Designing a minibinder against a Rhodobacterales ATPase

The target is an ATPase from Rhodobacterales, and the sequence used here may represent one domain of the protein. The binder is a helical miniprotein of 75 residues.

Target sequence: MTRVRVLITGCSAGGKSTLLEELAHRGWATVSEPGRRVIAAERARDGDGYPWDNAERFAVACLEMAERDWQRAGDAVTFFDRGVVDAAFALRRIGRPAPGRAVLARCPYDRVILAPPWRALFEAKRDPERRHGFDEASVEFEDIAAGLAAMGQATDLLPRTTVNARADWVEKRLAAG

Starting binder sequence: MSKLLRRFLDFKNVFAIFGSDEFYDDMAENLEKKDPDFLKAYMFYFSDDPEKREAAKEYLANPDDPALLERLRNL

Backbone model:
């Protein structure tokens, strides 16, 4: 089968993880978000789950894991729940040295899908007493989208619809091209 | 900006991107309560001072324990 690497990124309020779960249920190869796995590995090693000395070292660990995930992906279509560009944006967000376009030269994705902020989904999945955070998710999305555009990376916007319709949409886009 | 506040804000900003685990979800929920004890605990969680980190971890694991709260408040 033809190797295709599909990055799914965007804001945390966009239902990205639920889509990845549905794609996995349909039999697609998926790679889970690096930050959770980096945190879990640290907690398993230390027992107390203490984070790194600073946020830069954590973001670098996420970058390294995302690079390994990209390298280890098999011969078929693989969906990545965030990746190397997300780690680069995290480093930039905290004002630390971050790779630019070179990260995509080392770890190119064949397609990049952006999960937009979606207020109704954000409020349904969070405590209804929460009155902030969606604006932060929207800024996160705009920063990621602008950063990908600055890297010359074409993106597709994930529609705001049910998880099954989203997965259908993704499959149609892969078939078209 | 104090070193401790800077470290807390840097972790919060990175966890907004990569923080889809229970720790970040709990932090976001607890900080929305606008409780200065939770704010202090999360700032101490990222401190270089091991006594502050330990007090924060213990308080966050059992925030109803008045002895743990007193220890946190006195640091």
């Amino acid at each position: 089968m033809t190797r295709v690497r599909v990055l799914i990124t965007g804001c945390s309020a966009g239902g990205k993880s639920t889509l990845l779960e549905e794609l996995a249920h349909r039999g697609w190869a998926t790679v889970s978000e690096p930050g959770r796995r980096v945190i879990a590995a640290e907690r398993a090693r230390d027992g107390d789950g203490y984070p790194w000395d600073n946020a830069e070292r954590f973001a670098v660990a996420c970058l390294e894991m995302a690079e390994r995930d990209w390298q280890r992906a098999g011969d078929a279509v693989t969906f990545f729940d965030r990746g190397v560009v997300d780690a680069a944006f995290a480093l930039r967000r905290i004002g630390r040295p971050a790779p630019g376009r070179a990260v995509l030269a080392r770890c190119p994705y064949d397609r990049v899908i952006l999960a937009p902020p979606w207020r109704a989904l954000f409020e349904a999945k969070r405590d209804p007493e929460r009155r902030h955070g969606f604006d932060e998710a929207s800024v996160e999305f705009e920063d990621i989208a602008a950063g990908l555009a600055a890297m010359g990376q074409a993106t597709d916007l994930l529609p705001r619809t049910t998880v099954n319709a989203r997965a259908d949409w993704v499959e149609k886009r892969l078939a078209a091209g | 900006m104090s070193k401790l506040l800077r470290r807390f804000l840097d972790f919060k900003n990175v966890f907004a991107i990569f923080g889809s685990d229970e720790f970040y979800d709990d932090m976001a929920e607890n900080l929305e309560k606008k409780d200065p004890d939770f704010l202090k605990a999360y700032m101490f969680y990222f401190s270089d001072d091991p006594e502050k980190r330990e007090a924060a971890k213990e308080y966050l694991a059992n925030p109803d324990d008045p002895a743990l709260l007193e220890r946190l408040r006195n640091l």

The site spans several target helices and their neighbouring loops. It offers nonpolar side chains such as Ile39, Trp52, Phe58 and Ala90, among charged ones such as Arg43, Asp53, Arg82, Arg93 and Asp127. All structures and binding effects described here are predicted by computer, not measured in a laboratory. Each variant is built on the running best and compared with it, beginning with the starting design.

The variant F11Y+F15K+D25E is expected to be a much stronger binder. The pose shifts, and binder position 11, in the first helix, moves from target Asn54 and Ala55 onto Pro51 and Trp52. Binder Phe15 packed on target Ile39 and Phe58, whereas its lysine replacement has no steady partner, and position 25 has none before or after. Binder Arg7 gains a salt bridge to target Asp53 and a hydrogen bond to the Trp52 backbone. The new seating may explain the gain, though no single mutation can be credited. All three carry forward in the running best.

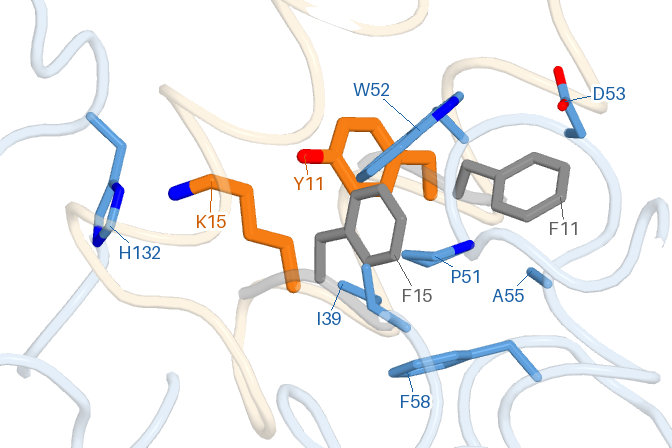
F11Y and F15K near target Ile39, Pro51, Trp52 and Phe58, with old side chains in gray, new ones in orange and target residues in blue. Here and below, any dashes link polar atoms that lie close in one sampled model; the text counts only contacts that most of the models share.

With D10E+I17S+L31F, we expect a much weaker binder. Binder Glu10 still touches target Ile94 and adds a salt bridge to Arg96, while binder Phe31 stays on target Trp52. At the end of the first helix, binder Ile17 packed against target Asp86, Phe89, Ala90 and Arg93; serine keeps only the Ala90 packing and adds hydrogen bonds. These may be poor compensation for lost nonpolar surface, but binder Asn30 and Lys34 also lose their hold on the target's Trp52 loop.

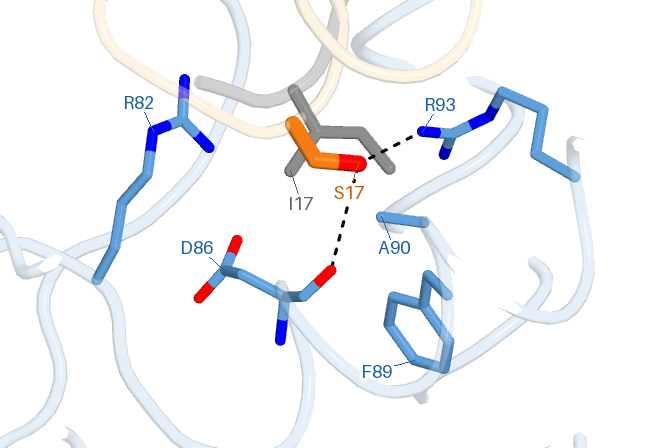
I17S beside target Arg82, Asp86, Phe89, Ala90 and Arg93.

L31I on its own is expected to give a much weaker binder. Leu31, in the binder's second helix, packs on target Trp52, and with isoleucine the complex can no longer be modelled reliably. Isoleucine is the same size but branches next to the backbone, so it may fit the helix or the tryptophan surface less well.

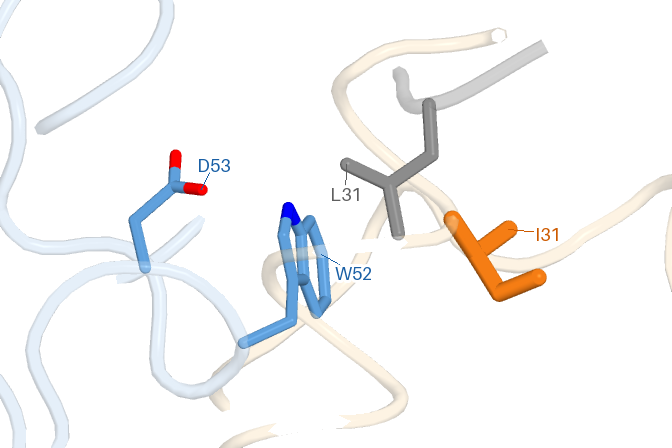
L31I overlaid on the earlier design's pose, near target Trp52 and Asp53.

M43R is expected to make a stronger binder. Neither methionine nor arginine at this third-helix position holds a steady contact with the target. Elsewhere, binder Phe46 gains packing on target Glu129, and binder Lys15 pairs with target Asp127 while also nearing the like-charged Arg130. Any benefit appears indirect, and the contacts leave its cause unclear. Arg43 joins the running best.

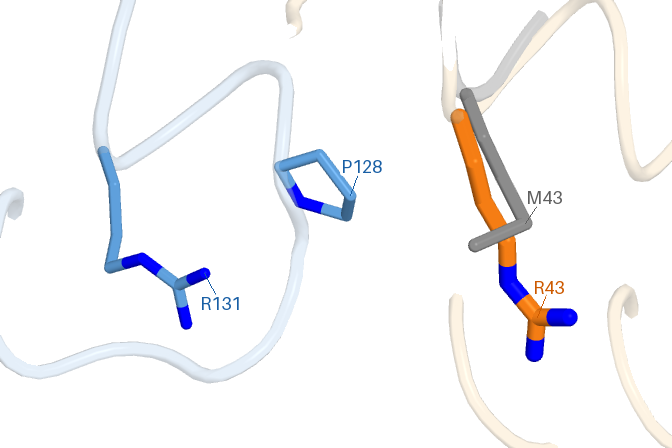
M43R with target Pro128 and Arg131.

For Y11W+A16T+F23N, the expectation is a weaker binder. Binder Trp11 retains the packing on target Pro51 and Trp52, and position 16 exchanges target Glu140 for His132. In the second helix, binder Phe23 covered target Ile39, Pro51 and Phe58, but asparagine reaches only Ile39. A small polar group on this nonpolar patch is a plausible cost, although the mutations are not separated.

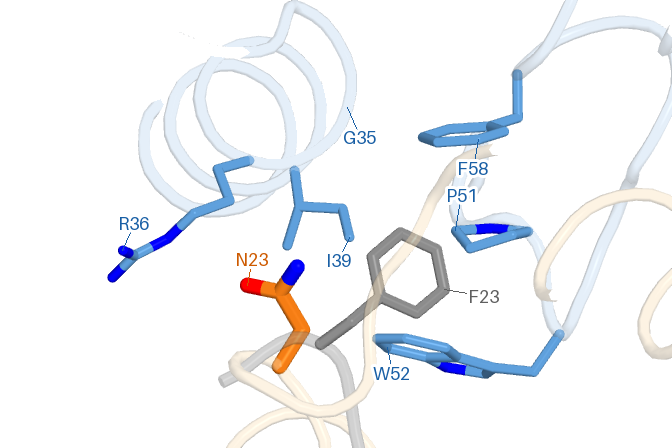
F23N near target Ile39, Pro51, Trp52 and Phe58.

Y11F is expected to leave binding about the same, so the running best keeps tyrosine. Either ring packs on target Pro51 and Trp52, suggesting that the hydroxyl adds little and probably does not explain the first variant's gain. The salt bridge from binder Lys15 to target Asp127 also disappears without evident cost.

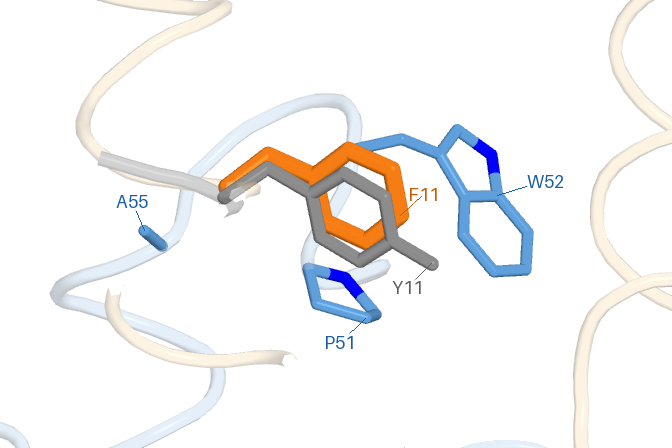
Y11F beside target Pro51, Trp52 and Ala55.

A much weaker binder is expected from K12E+F18L+R43S. No dependable pose emerges, so we can only consider what is removed. Binder Lys12 paired with target Glu136, which a glutamate would tend to repel. Binder Phe18 filled a pocket lined by target Phe58, Cys62, Arg82, Asp86, Ala87 and Ala90, which leucine may fill less completely. The variant also discards the binder's newly adopted Arg43.

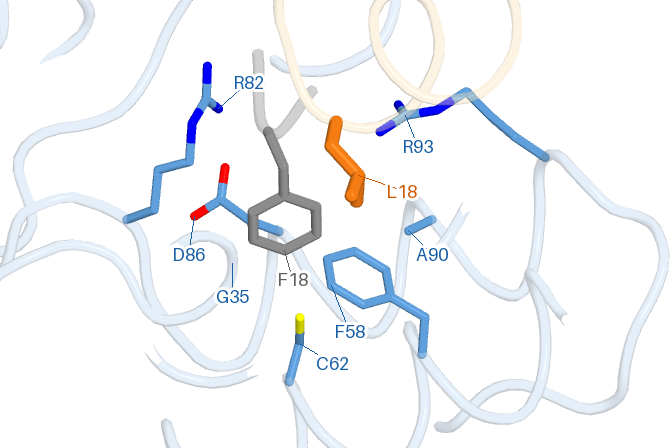
F18L among target Phe58, Cys62, Arg82, Asp86 and Ala90.

R7A+G19P+D21G is expected to be a much weaker binder, and its placement on the target is uncertain. Alanine cannot reproduce the bonds from binder Arg7 to target Trp52 and Asp53, and glycine removes the salt bridge from binder Asp21 to target Lys125. Binder Gly19 only grazes target Ser12 and Arg130, but it sits in the loop between the first two helices, where a rigid proline could distort the turn.

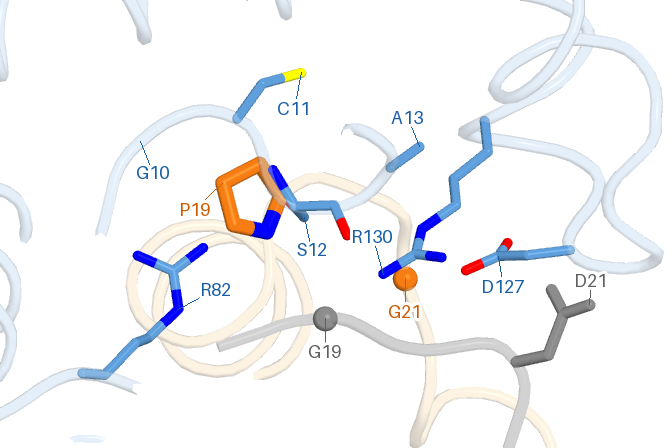
G19P and D21G overlaid on the earlier design's pose, near target Ser12, Arg82, Asp127 and Arg130.

The mutations Y11T+G19N+N30V yield what is expected to be a weaker binder. Binder Asn19 forms new hydrogen bonds to target Lys16, Ser17 and Asp81. However, binder Thr11 loses target Pro51, and binder Val30 trades a hydrogen bond to target Trp52 for wider packing on Arg43, Tyr50 and Trp52. The pose shifts and binder Asn13 loses a hydrogen bond to target Arg93. The new contacts apparently do not offset those displaced.

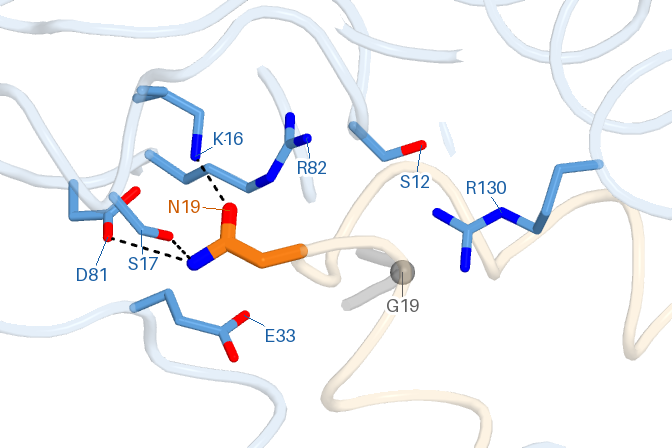
G19N near target Ser12, Lys16, Ser17 and Asp81.

S20N+M27H+R43S is expected to produce a much weaker binder. In the binder's loop, position 20 goes from brushing target Arg36 to hydrogen bonding with it, while binder Glu22 loses its packing there. Binder Met27 lay on target Trp52; histidine touches both Trp52 and Ile39, but may be too polar for that surface. Binder Ser43 has no steady partner, although losing the arginine could undo its earlier benefit. The contacts alone do not explain so large a drop.

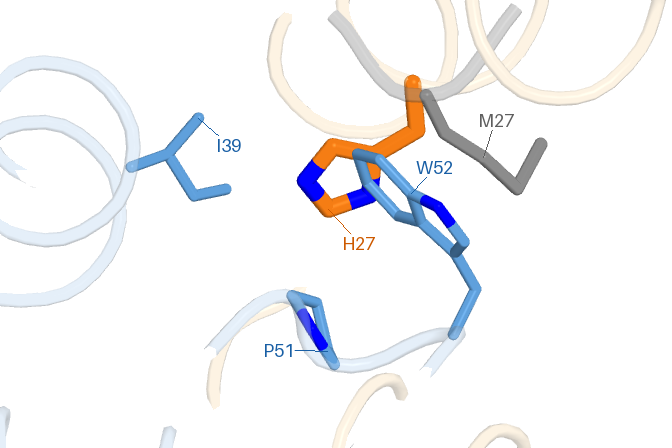
M27H with target Ile39, Pro51 and Trp52.

We expect Y11R+K12R+Y42V to be a much weaker binder. The modelling finds no trustworthy arrangement of the two chains. At binder position 11, a charged chain replaces the ring that lay on target Pro51 and Trp52, and valine at 42 cannot make the tyrosine's hydrogen bond to target Asp127. Binder position 12 keeps its positive charge, though with a different geometry for pairing with target Glu136.

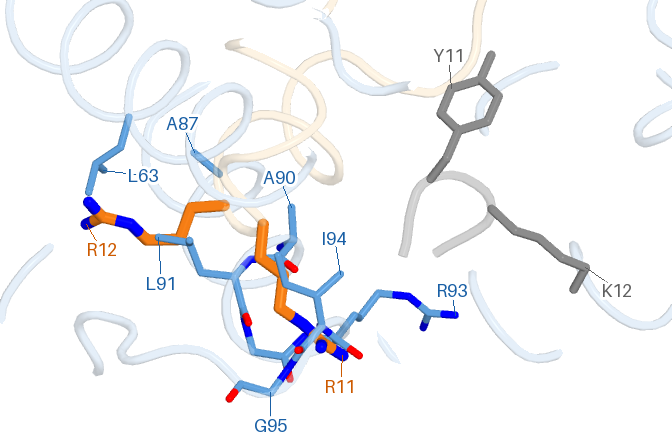
Y11R and K12R overlaid on the earlier design's pose, with target Leu63, Ala90, Arg93 and Ile94.

V14I+K15N+M27Y is expected to be a much weaker binder. Binder Ile14 keeps the valine's contacts with target Ala55 and Phe58 and adds Ala90 and Ile94. Binder Asn15 loses the pairing with target Asp127, and binder Tyr27 remains on target Trp52. Binder Asp26 and Phe46 also lose target contacts. Extra bulk at 14 or 27 might disturb the fit, but the cause is unresolved.

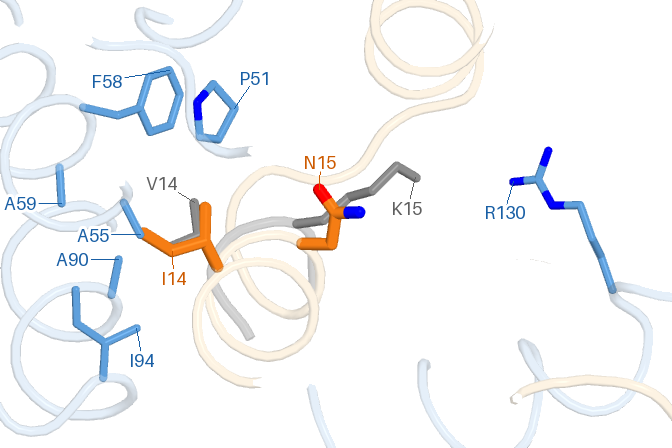
V14I and K15N near target Ala55, Phe58, Ala90, Ile94 and Arg130.

From D26S+M27T+R43K we expect a much weaker binder. Serine gives up the salt bridges from binder Asp26 to target Arg36 and Arg43, along with its packing on Ile39. Binder Thr27 touches target Ile39 and Trp52, and binder Lys43 just reaches target Glu129. Elsewhere, binder Asn30 loses its hydrogen bond to target Trp52, and binder Phe18 its contact with target Ala90. Every replacement of binder Met27 so far accompanies a large predicted loss, though always alongside other mutations.

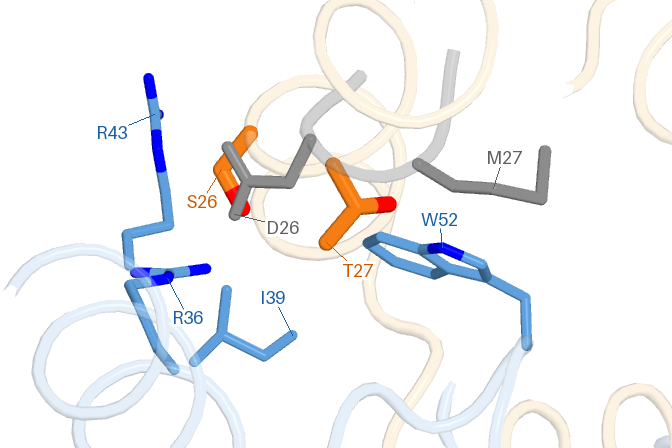
D26S and M27T beside target Arg36, Ile39, Arg43 and Trp52.

D26A is expected to bind about as well as the running best and is not adopted. Alanine removes the same salt bridges to target Arg36 and Arg43 and makes only glancing contact with Ile39 and Trp52. Those bridges therefore seem dispensable, perhaps because water competes for exposed charges. This points toward binder positions 27 or 43 as the likelier trouble in the previous variant.

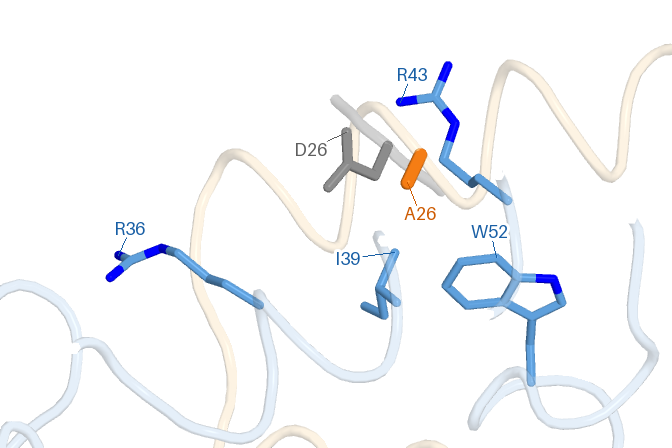
D26A near target Arg36, Ile39, Arg43 and Trp52.

With Y24R, expected binding is essentially unchanged, and the running best stands. Tyr24, in the binder's second helix, packs on target Asp127 and Pro128. Arginine keeps Pro128, reaches Glu129 and forms a salt bridge with Asp127. Charge pairing seems to substitute for ring packing here without adding to it.

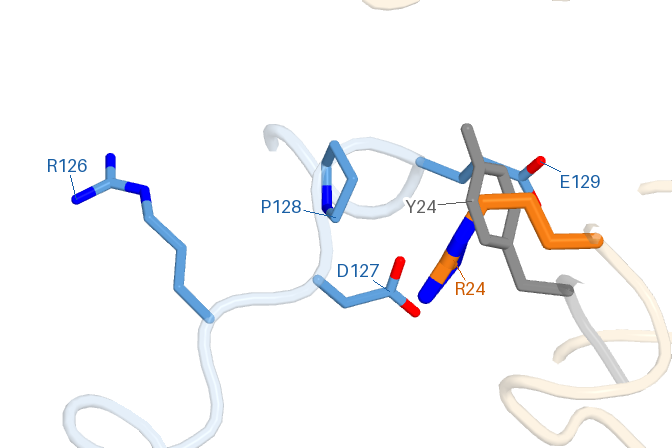
Y24R beside target Arg126, Asp127, Pro128 and Glu129.

F23M is expected to be a stronger binder. Methionine packs on the same target residues as phenylalanine, namely Ile39, Pro51 and Phe58, so the contacts do not reveal the reason. Its flexible nonpolar chain may follow this surface better than a rigid ring, while covering more than asparagine did. Met23 is carried into the running best.

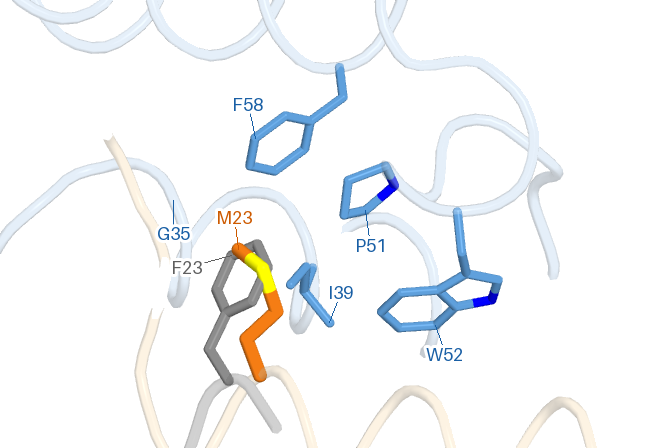
F23M among target Gly35, Ile39, Pro51, Trp52 and Phe58.

D26Y is expected to be neither a stronger nor a weaker binder, and aspartate stays. The tyrosine keeps contact with target Ile39, loses Trp52, and packs on target Arg43 in place of the salt bridge. Together with the alanine result, this suggests that binder position 26 tolerates very different side chains.

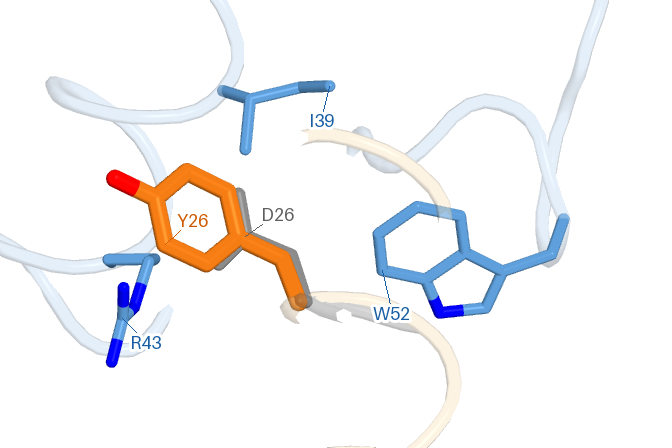
D26Y near target Ile39, Arg43 and Trp52.

F18R gives what is expected to be a weaker binder. Arginine keeps contact with target Phe58, touches Pro51 and forms a salt bridge with Glu129, but abandons Pro34, Cys62, Arg82, Asp86, Ala87 and Ala90. Binder Ile17 also loses its backbone hydrogen bond to target Arg82. The new charge pair probably cannot compensate for vacating the pocket that the ring filled.

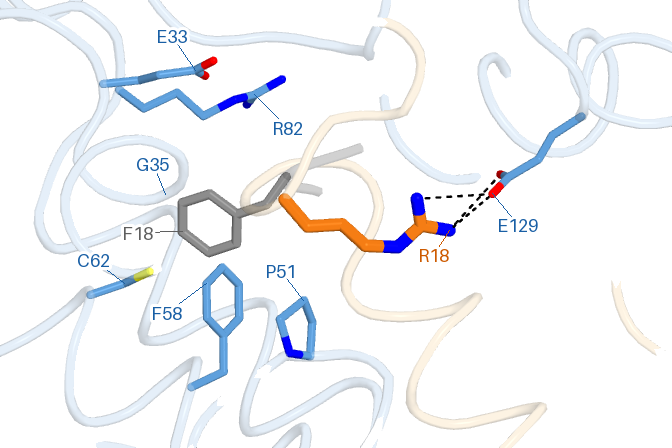
F18R with target Pro51, Phe58, Cys62, Arg82 and Glu129.

The best design overall is F11Y+F15K+D25E+F23M+M43R. It is expected to be a much stronger binder than the starting design, and its interface is predicted with confidence.

Final binder sequence: MSKLLRRFLDYKNVKAIFGSDEMYEDMAENLEKKDPDFLKAYRFYFSDDPEKREAAKEYLANPDDPALLERLRNL

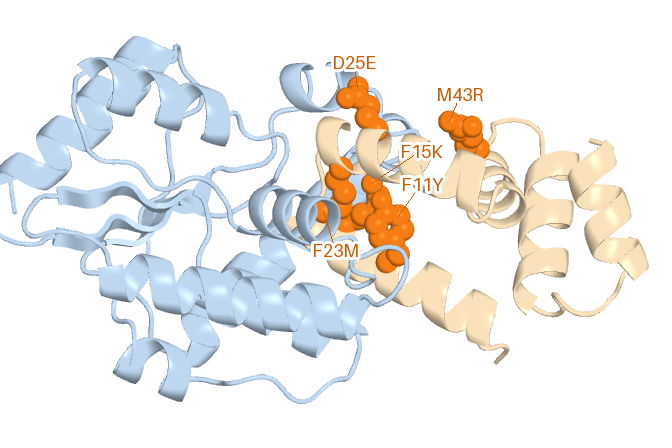
The final complex, with the target in pale blue, the binder in pale orange and the side chains that differ from the start as orange spheres.

For this target, the predictions favor a well-fitted nonpolar centre. Binder Phe18 occupies the pocket around target Phe58, Cys62 and Ala90, flanked by binder Val14 and Ile17, and methionine is preferred at binder position 23, over target Ile39, Pro51 and Phe58. Target Trp52 forms a second focus, met by tyrosine or phenylalanine at binder position 11 and by binder Met27, Asn30 and Leu31. The evidence is most direct for positions 11, 18, 23 and 31, which were each changed alone.

Around this centre, the favored design pairs binder Arg7 and Lys34 with target Asp53, and binder Asp21 and Tyr42 with the target's 125–129 stretch, although their individual contributions are untested. Arginine is favored over methionine at binder position 43 despite making no steady contact, while positions 24 and 26 allow some freedom. The predictions argue against a charge at 18 and isoleucine at 31 and, less directly, against small polar residues at 17, 23 and 27. They give little support to trading nonpolar packing for extra hydrogen bonds or salt bridges.